A binder for this target has to satisfy two kinds of surface at once. The target is a GFA family protein from Alloalcanivorax, and the chosen site sets a greasy patch of methionine, valine, leucine and isoleucine on its strands beside a cluster of arginines, with a few acidic residues close by. Greasy side chains must be buried, while charged ones need partners of opposite sign or contact with water. The binder is a minibinder of 88 residues. Both the poses and the verdicts on binding described here are computed; nothing has been measured.

Target sequence: MSTHEGGCLCGLVRYRVQGPFHQFHLCHCSRCRRFSGTAHAANLMVPASHLEWLAGEDSVSRYDLPETRFSRAFCQVCGGMVPHTRGELAIVPAGGLDRDPDMDPDDHIFWDDRAGWYEPGLGAKKYSQTPNG
Starting binder sequence: VKFDLSTGSARDLAERLKRFFNARKAKRLFRILRRALEEGLTEEEVLEMLRNDEEEDFSEDEIMNALMIYFMFDEHVDRHHHHHRRHQ

This is the structural model for those sequences.
């Protein structure tokens, strides 16, 4: 059983997730793109009972998009995305984890909604900038 | 207003179910989840259907994976963009 920790940008919200992660999806839908400000959400999924708040739960805000079941949680201080729950499910933003999850994404979903810059961006020039190589 | 699952979305649902379930269970889940999406059932309602299914004895892990697949489709449904009944 693996244990994964993460938090928001400012460090106020901290959480722990008991593994294994059940599913890992890269969602390109317009809602995910608008909420994140980037090409896709990176959603890890576990049972809600596997999510534990270590600090700052009181600073977690939730936005529910009207007339849908789309919702997201974030730190009210820095805006960093944090896990949200829906019923017995927890959805964990992979970019918030302290270390990479121990699985690769299962798929891209809502691929037809992808940003026009996403695929070209993957092929763009990459600068190697490591202090010690 | 019911949501009609597009052919592409139906194929995607079937393919994801095949990743997590044997053929028999995948076929049963496809019927259940497709109907649940079309009827707008909540995760709680779907959970109850899966736990009470008379044809298959789904394990708790299988129920959880099925619910996660349902979530992926359900959170992207617009329950009010279907005004087609006014347009024929």
């Amino acid at each position: 059983m693996s244990t994964h920790e993460g938090g928001c940008l400012c460090g106020l919200v901290r959480y722990r997730v008991q593994g294994p992660f059940h599913q890992f999806h890269l969602c390109h839908c317009s809602r995910c793109r608008r909420f994140s400000g980037t090409a896709h959400a990176a959603n890890l999924m576990v049972p809600a009972s596997h999510l534990e708040w270590l600090a700052g739960e009181d600073s977690v805000s939730r936005y529910d998009l009207p007339e849908t079941r789309f919702s997201r949680a974030f730190c009210q201080v820095c805006g960093g995305m944090v896990p949200h729950t829906r019923g017995e499910l927890a959805i964990v933003p992979a970019g918030g984890l302290d270390r990479d999850p121990d699985m690769d994404p299962d798929d891209h979903i809502f691929w037809d909604d992808r940003a026009g810059w996403y695929e070209p961006g993957l092929g763009a020039k990459k600068y190697s900038q490591t202090p010690n190589g | 207003v019911k949501f009609d699952l597009s052919t592409g979305s139906a194929r995607d649902l079937a393919e994801r179910l095949k990743r997590f379930f044997n053929a028999r269970k995948a076929k049963r889940l496809f019927r259940i989840l497709r109907r649940a999406l079309e009827e707008g059932l909540t995760e709680e309602e779907v959970l109850e259907m899966l736990r009470n299914d008379e044809e298959e004895d789904f394990s708790e892990d299988e129920i959880m994976n099925a619910l996660m697949i349902y979530f992926m489709f359900d959170e992207h449904v617009d329950r009010h963009h279907h005004h087609h009944r006014r347009h024929q």

The starting binder, the first reference, reaches the site mostly through helix 4. Its Met68 and Phe71 cover the target's greasy strand residues, including Met45 and Leu89. Its Asp74 and Glu75 form salt bridges with the target's arginines, as does Glu43 on helix 3. Helix 1 adds Arg16 and Phe20 at the edge, and two loops contribute backbone hydrogen bonds.

The first design carries four edits: F20Y on helix 1, L47I on helix 3, and D78N and R79A in the loop after helix 4. It is predicted to bind more weakly than the reference, which stays in place. Tyr20 keeps Phe20's packing on the target's Gln23 and adds a hydrogen bond to Asp106, and Ile47 now packs on Glu88. At position 79, however, the arginine's backbone hydrogen bond with Glu67 disappears, leaving Ala79 packed on Arg69. That lost bond may contribute to the weaker result, but four edits made together cannot be separated.

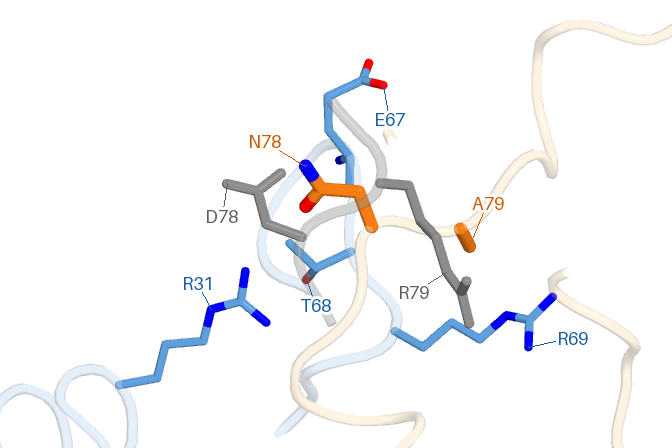
R79A and D78N in close-up, old side chains gray and new ones orange, with the target's Arg31, Glu67, Thr68 and Arg69 in blue. These views use one predicted model apiece and draw its polar contacts as dashes; a bond that most other predictions lack is treated as absent in the text.

The next design makes three edits on helix 4: M64R, D74E and H76Y. The predicted loss is large, and the reference stands. In the reference, Met64 packs on the target's Pro47, Asp74 pairs with Arg69 and Arg86, and His76 rests against Cys27, Cys29 and Phe110. The model finds no placement for the edited binder that it can trust, so there are no new contacts to compare. Putting a charged arginine where a greasy methionine sat is one plausible cause, though the trio can't be untangled.

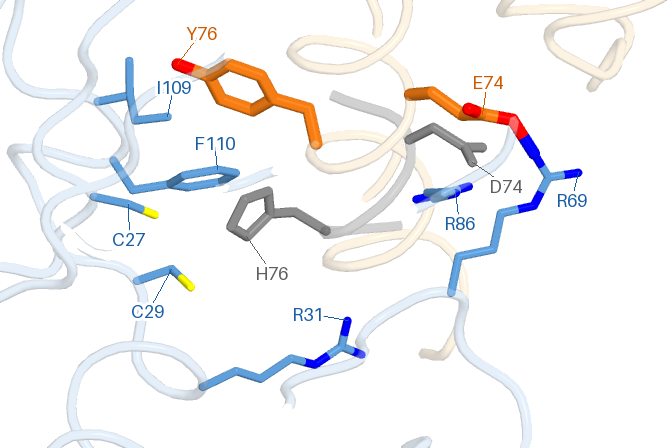
H76Y and D74E in close-up, with the target's Cys27, Cys29, Arg31, Arg69, Arg86, Ile109 and Phe110.

A single edit on helix 1 follows, R16K. It is predicted to bind about as tightly as the reference, which is kept. Arg16 packs on the target's Ile109; Lys16 instead makes a hydrogen bond to His25 and a salt bridge with Asp107. Both side chains are long and positively charged, which probably explains why the exchange costs so little.

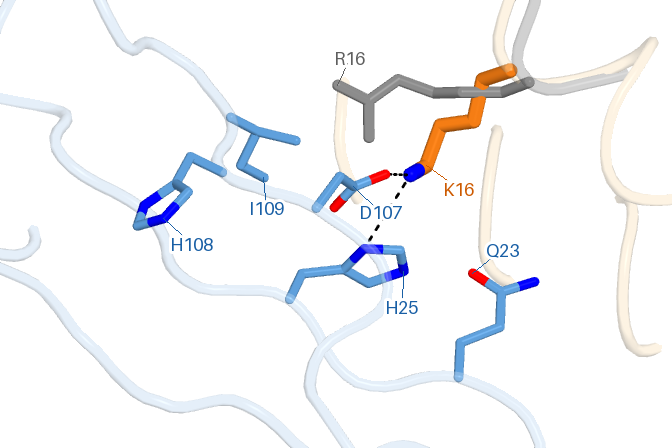
R16K in close-up, with the target's Gln23, His25, Asp107, His108 and Ile109.

Now come R51S on helix 3 and L67F and M68K on helix 4. This design is predicted to bind far more weakly, and the reference remains. Arg51 has only a glancing contact with the target's Glu88, and Leu67 packs on Leu89, but Met68 lies against His22, Gln23, Met45, Val46 and Leu89. Again no trustworthy pose emerges. A lysine at position 68 would bring a charge to a largely greasy surface, which may be part of the problem, but the other two edits can't be cleared.

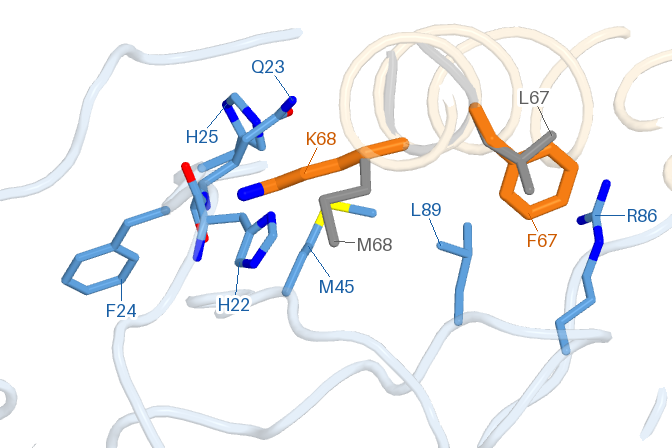
M68K and L67F in close-up, with the target's His22, Gln23, Phe24, His25, Met45, Arg86 and Leu89.

F20Y returns, this time alone. The prediction is a gain, and this design becomes the reference. Tyr20 still packs on the target's Gln23, as Phe20 did, and adds a hydrogen bond to Asp106. The likely benefit is that the ring is kept while its new hydroxyl gives a polar neighbor something to bond with. The first design's loss therefore seems to come from its other edits, or from the combination.

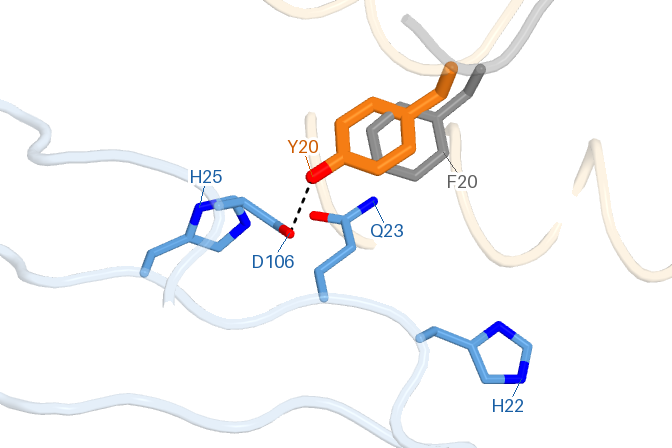
F20Y in close-up, with the target's His22, Gln23, His25 and Asp106.

The next design joins R16K on helix 1 with D61E, Y70T and E75D on helix 4. A large predicted loss follows, so the reference with Tyr20 stays. The edited positions themselves show little disturbance: Lys16 keeps the salt bridge with the target's Asp107 but loses other contacts, and Asp75 retains all of Glu75's, including its salt bridge with Arg72. Tyr70 had no steady target contact to lose. The larger change is at unedited Glu43, which gives up its salt bridge with Arg86 and ends near Glu88, a residue of like charge. Leu41's backbone hydrogen bond to Arg69 goes too. These shifts fit a weaker interface, but don't show which edit causes them.

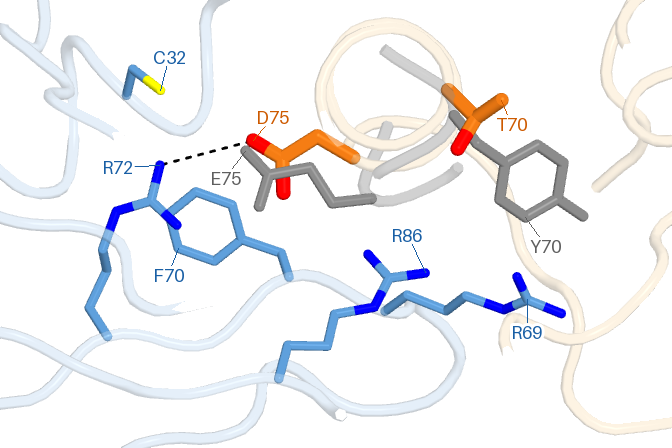
E75D and Y70T in close-up, with the target's Cys32, Arg69, Phe70, Arg72 and Arg86.

H81N changes one residue in the loop near the binder's end. The predicted binding is essentially unchanged, and the reference is kept. Neither His81 nor Asn81 makes a steady contact with the target, so a neutral result is unsurprising.

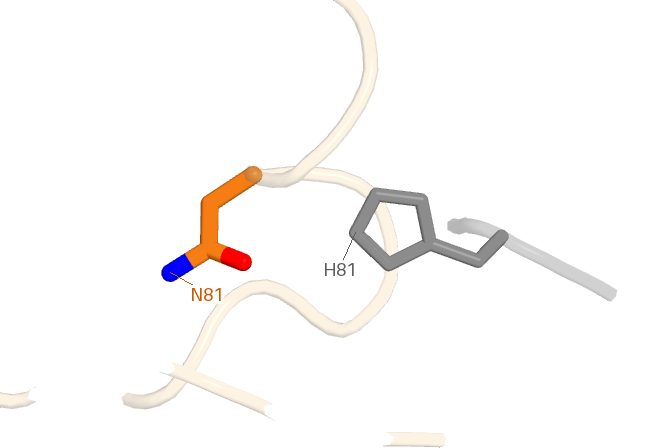
H81N in close-up, where no target residue is close enough to be drawn.

Three edits come next: Y20D on helix 1, with F71L and D74A on helix 4. The design is predicted to bind far more weakly, and the reference holds. Asp20 loses both the packing on the target's Gln23 and the hydrogen bond to Asp106. Leu71 still packs on Arg86, Leu89 and Ile91 but no longer on Met45. Ala74 touches Arg69, yet has no charge to pair with Arg69 or Arg86. Lost salt bridges are a reasonable part of the explanation, alongside the damage at position 20.

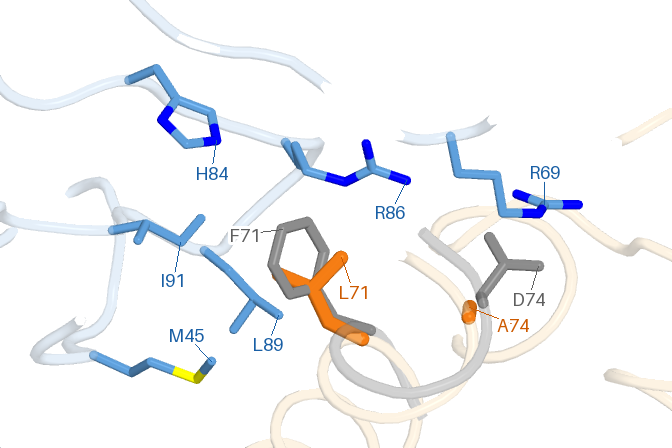
F71L and D74A in close-up, with the target's Met45, Arg69, His84, Arg86, Leu89 and Ile91.

The following design combines Y20S on helix 1, M64L on helix 4 and H80Y in the loop. It is predicted to bind more weakly, leaving the reference in place. Ser20 has no steady target contact, Leu64 keeps Pro47 but loses His22, and Tyr80 only grazes Glu67, where His80 packed. Met72 also lets go of Met45. Serine is too small to replace tyrosine's ring, a likely contributor, though this group alone can't prove it.

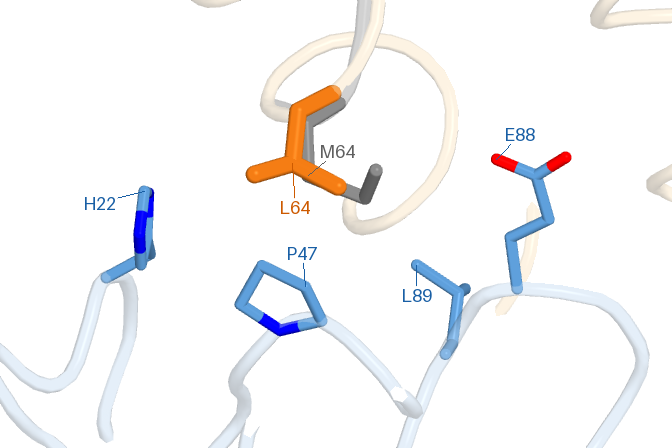
M64L in close-up, with the target's His22, Pro47, Glu88 and Leu89.

L41I in a loop, E43D on helix 3 and I69M on helix 4 are tried together. The predicted binding is level with the reference, which carries on. Ile41 makes the same backbone hydrogen bond to the target's Arg69, Asp43 keeps the packing and salt bridge with Arg86, and Met69 touches Gln23 as lightly as Ile69 did. Each replacement preserves the general character of the old side chain, which probably accounts for the small effect.

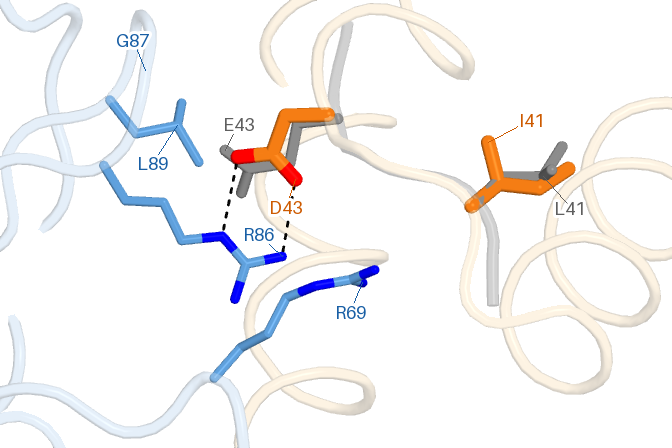
E43D and L41I in close-up, with the target's Arg69, Arg86, Gly87 and Leu89.

E44S is a lone edit on helix 3. It leaves the predicted binding about where it was, and the reference doesn't change. Neither Glu44 nor Ser44 has a steady contact with the target, so there is little at the interface for the edit to alter.

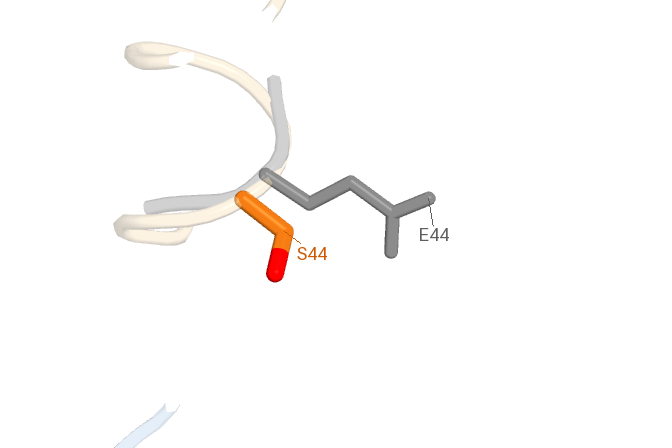
E44S in close-up, where no target residue is close enough to be drawn.

Four edits arrive together: E43A on helix 3, and M64F, F71K and E75Y on helix 4. The predicted loss is large, and the reference stays. Glu43 and Glu75 had salt bridges with the target's Arg86 and Arg72, while Phe71 packed on Met45, Arg86, Leu89 and Ile91. The edited binder has no dependable modelled pose. Removing two negative charges that face arginines, and adding a positive one beside Arg86, plausibly hurts, but the share of each edit is unknown.

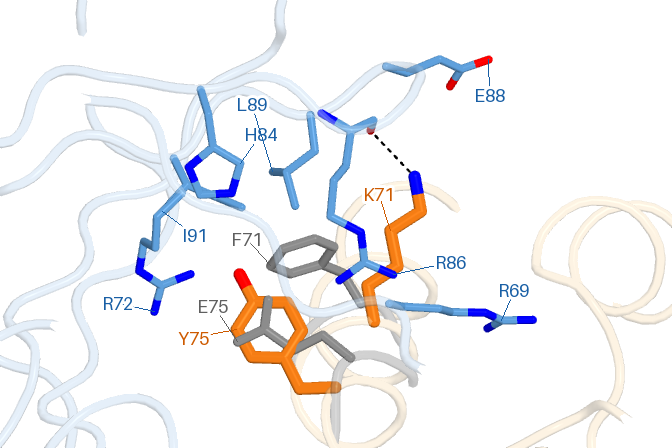
E75Y and F71K in close-up, with the target's Arg69, Arg72, His84, Arg86, Glu88, Leu89 and Ile91.

Y20S is now made by itself. It is predicted to bind more weakly, and the reference keeps Tyr20. As in the earlier trio, Ser20 loses the target's Gln23 and Asp106, and Met72 loses its packing on Met45. With no other edit present, the loss belongs to this exchange: serine has a hydroxyl but no ring, and seemingly can't reach what tyrosine reaches.

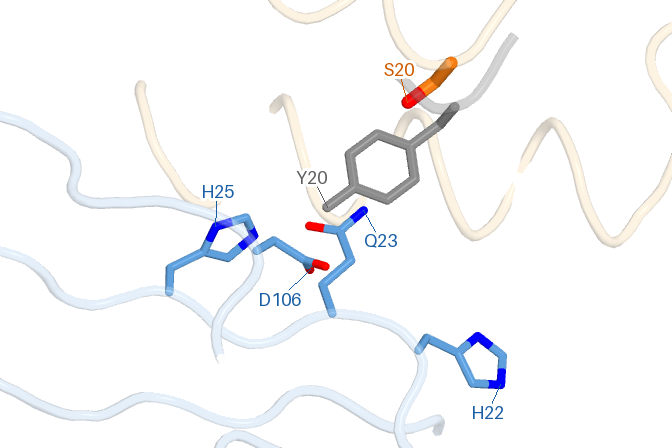
Y20S in close-up, with the target's His22, Gln23, His25 and Asp106.

The next design takes E15A on helix 1, L67A on helix 4 and V77L in the loop that follows. It shows a predicted gain and becomes the new reference. The contacts hardly explain why. Position 15 touches nothing on the target before or after, Ala67 still packs on Leu89, and Leu77 makes the same faint contacts as Val77. Elsewhere, Met64 gains packing on Glu88, while Glu60 comes near that same residue with like charge. The credit stays with the group.

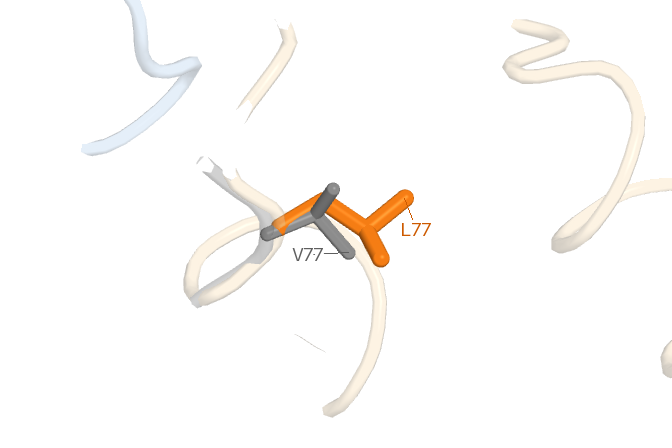
V77L in close-up, where no target residue is close enough to be drawn.

L41N puts a polar side chain in the loop before helix 3. The design is predicted to bind about equally well, and the reference is retained. Asn41 makes the same hydrogen bond to the target's Arg69 as Leu41. That bond comes from the binder's backbone, which likely explains why the side chain matters little.

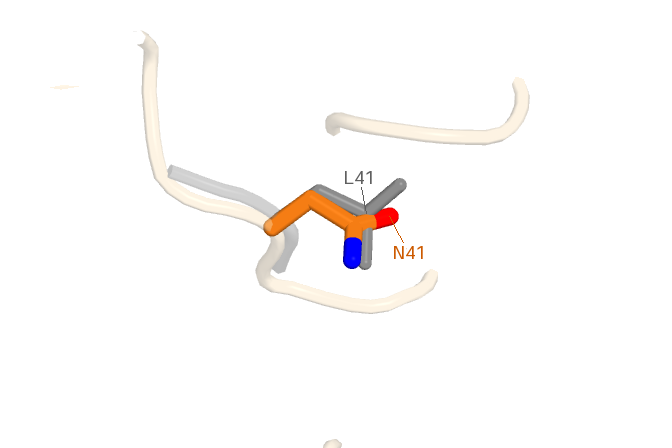
L41N in close-up, where no target residue is close enough to be drawn.

R16M on helix 1, E44S on helix 3, and R79F and H81N in the final loop form the next design. It is predicted to bind more tightly and replaces the reference. Met16 touches His25, Asp107 and Ile109 only lightly, and Ser44 loosens Glu44's packing on Gly87. Phe79 keeps Arg79's backbone hydrogen bond with Glu67 and packs on Thr68 and Arg69. Replacing a positive charge near Arg69 with a neutral ring may help, although R16M is also new here. E44S and H81N were each neutral alone in earlier backgrounds.

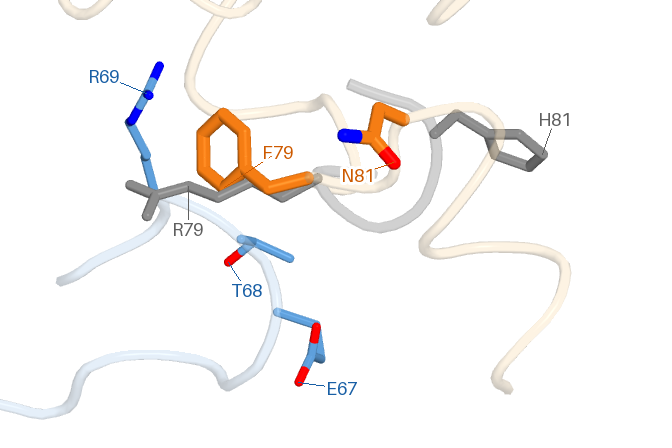
R79F and H81N in close-up, with the target's Glu67, Thr68 and Arg69.

This last design is the best overall, with a large predicted gain over the starting binder. It carries E15A, R16M, F20Y, E44S, L67A, V77L, R79F and H81N.

Final binder sequence: VKFDLSTGSARDLAAMLKRYFNARKAKRLFRILRRALEEGLTESEVLEMLRNDEEEDFSEDEIMNAAMIYFMFDEHLDFHNHHHRRHQ

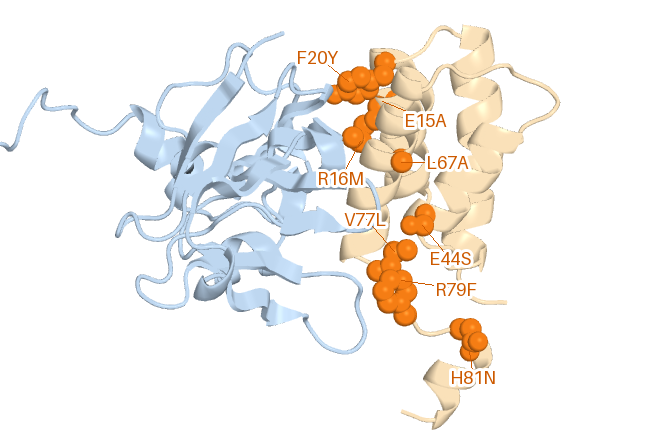
The whole final complex, target pale blue and binder pale orange, with the side chains that differ from the start shown as orange spheres.

What the predictions favor is a binder that treats the two surfaces differently. Against the target's greasy strands, Met68 and Phe71 carry the contact, with Met64 and Met72 beside them. These positions call for large, greasy side chains; every design that put a charge at 64, 68 or 71 fared far worse, though always with other edits present.

Against the arginines, the binder wants acids: Glu43 for Arg86, Asp74 for Arg69 and Arg86, and Glu75 for Arg72. Aspartate at 43 was tolerated within a neutral group. Removing the charge at 43, 74 or 75 occurred only in designs with large losses, so the warning is sensible but not isolated.

Position 20 gives the clearest lesson, because single edits test it: tyrosine is favored over both phenylalanine and serine, pairing a ring for Gln23 with a hydrogen bond to Asp106. At position 41 the backbone does the work, and leucine or asparagine serves equally well. At position 79, a ring that keeps the backbone bond to Glu67 looks promising, while alanine appeared in a weaker group without that bond. Position 16 accepts lysine for arginine, and methionine appears in the best design. Positions 44 and 81 leave room for change.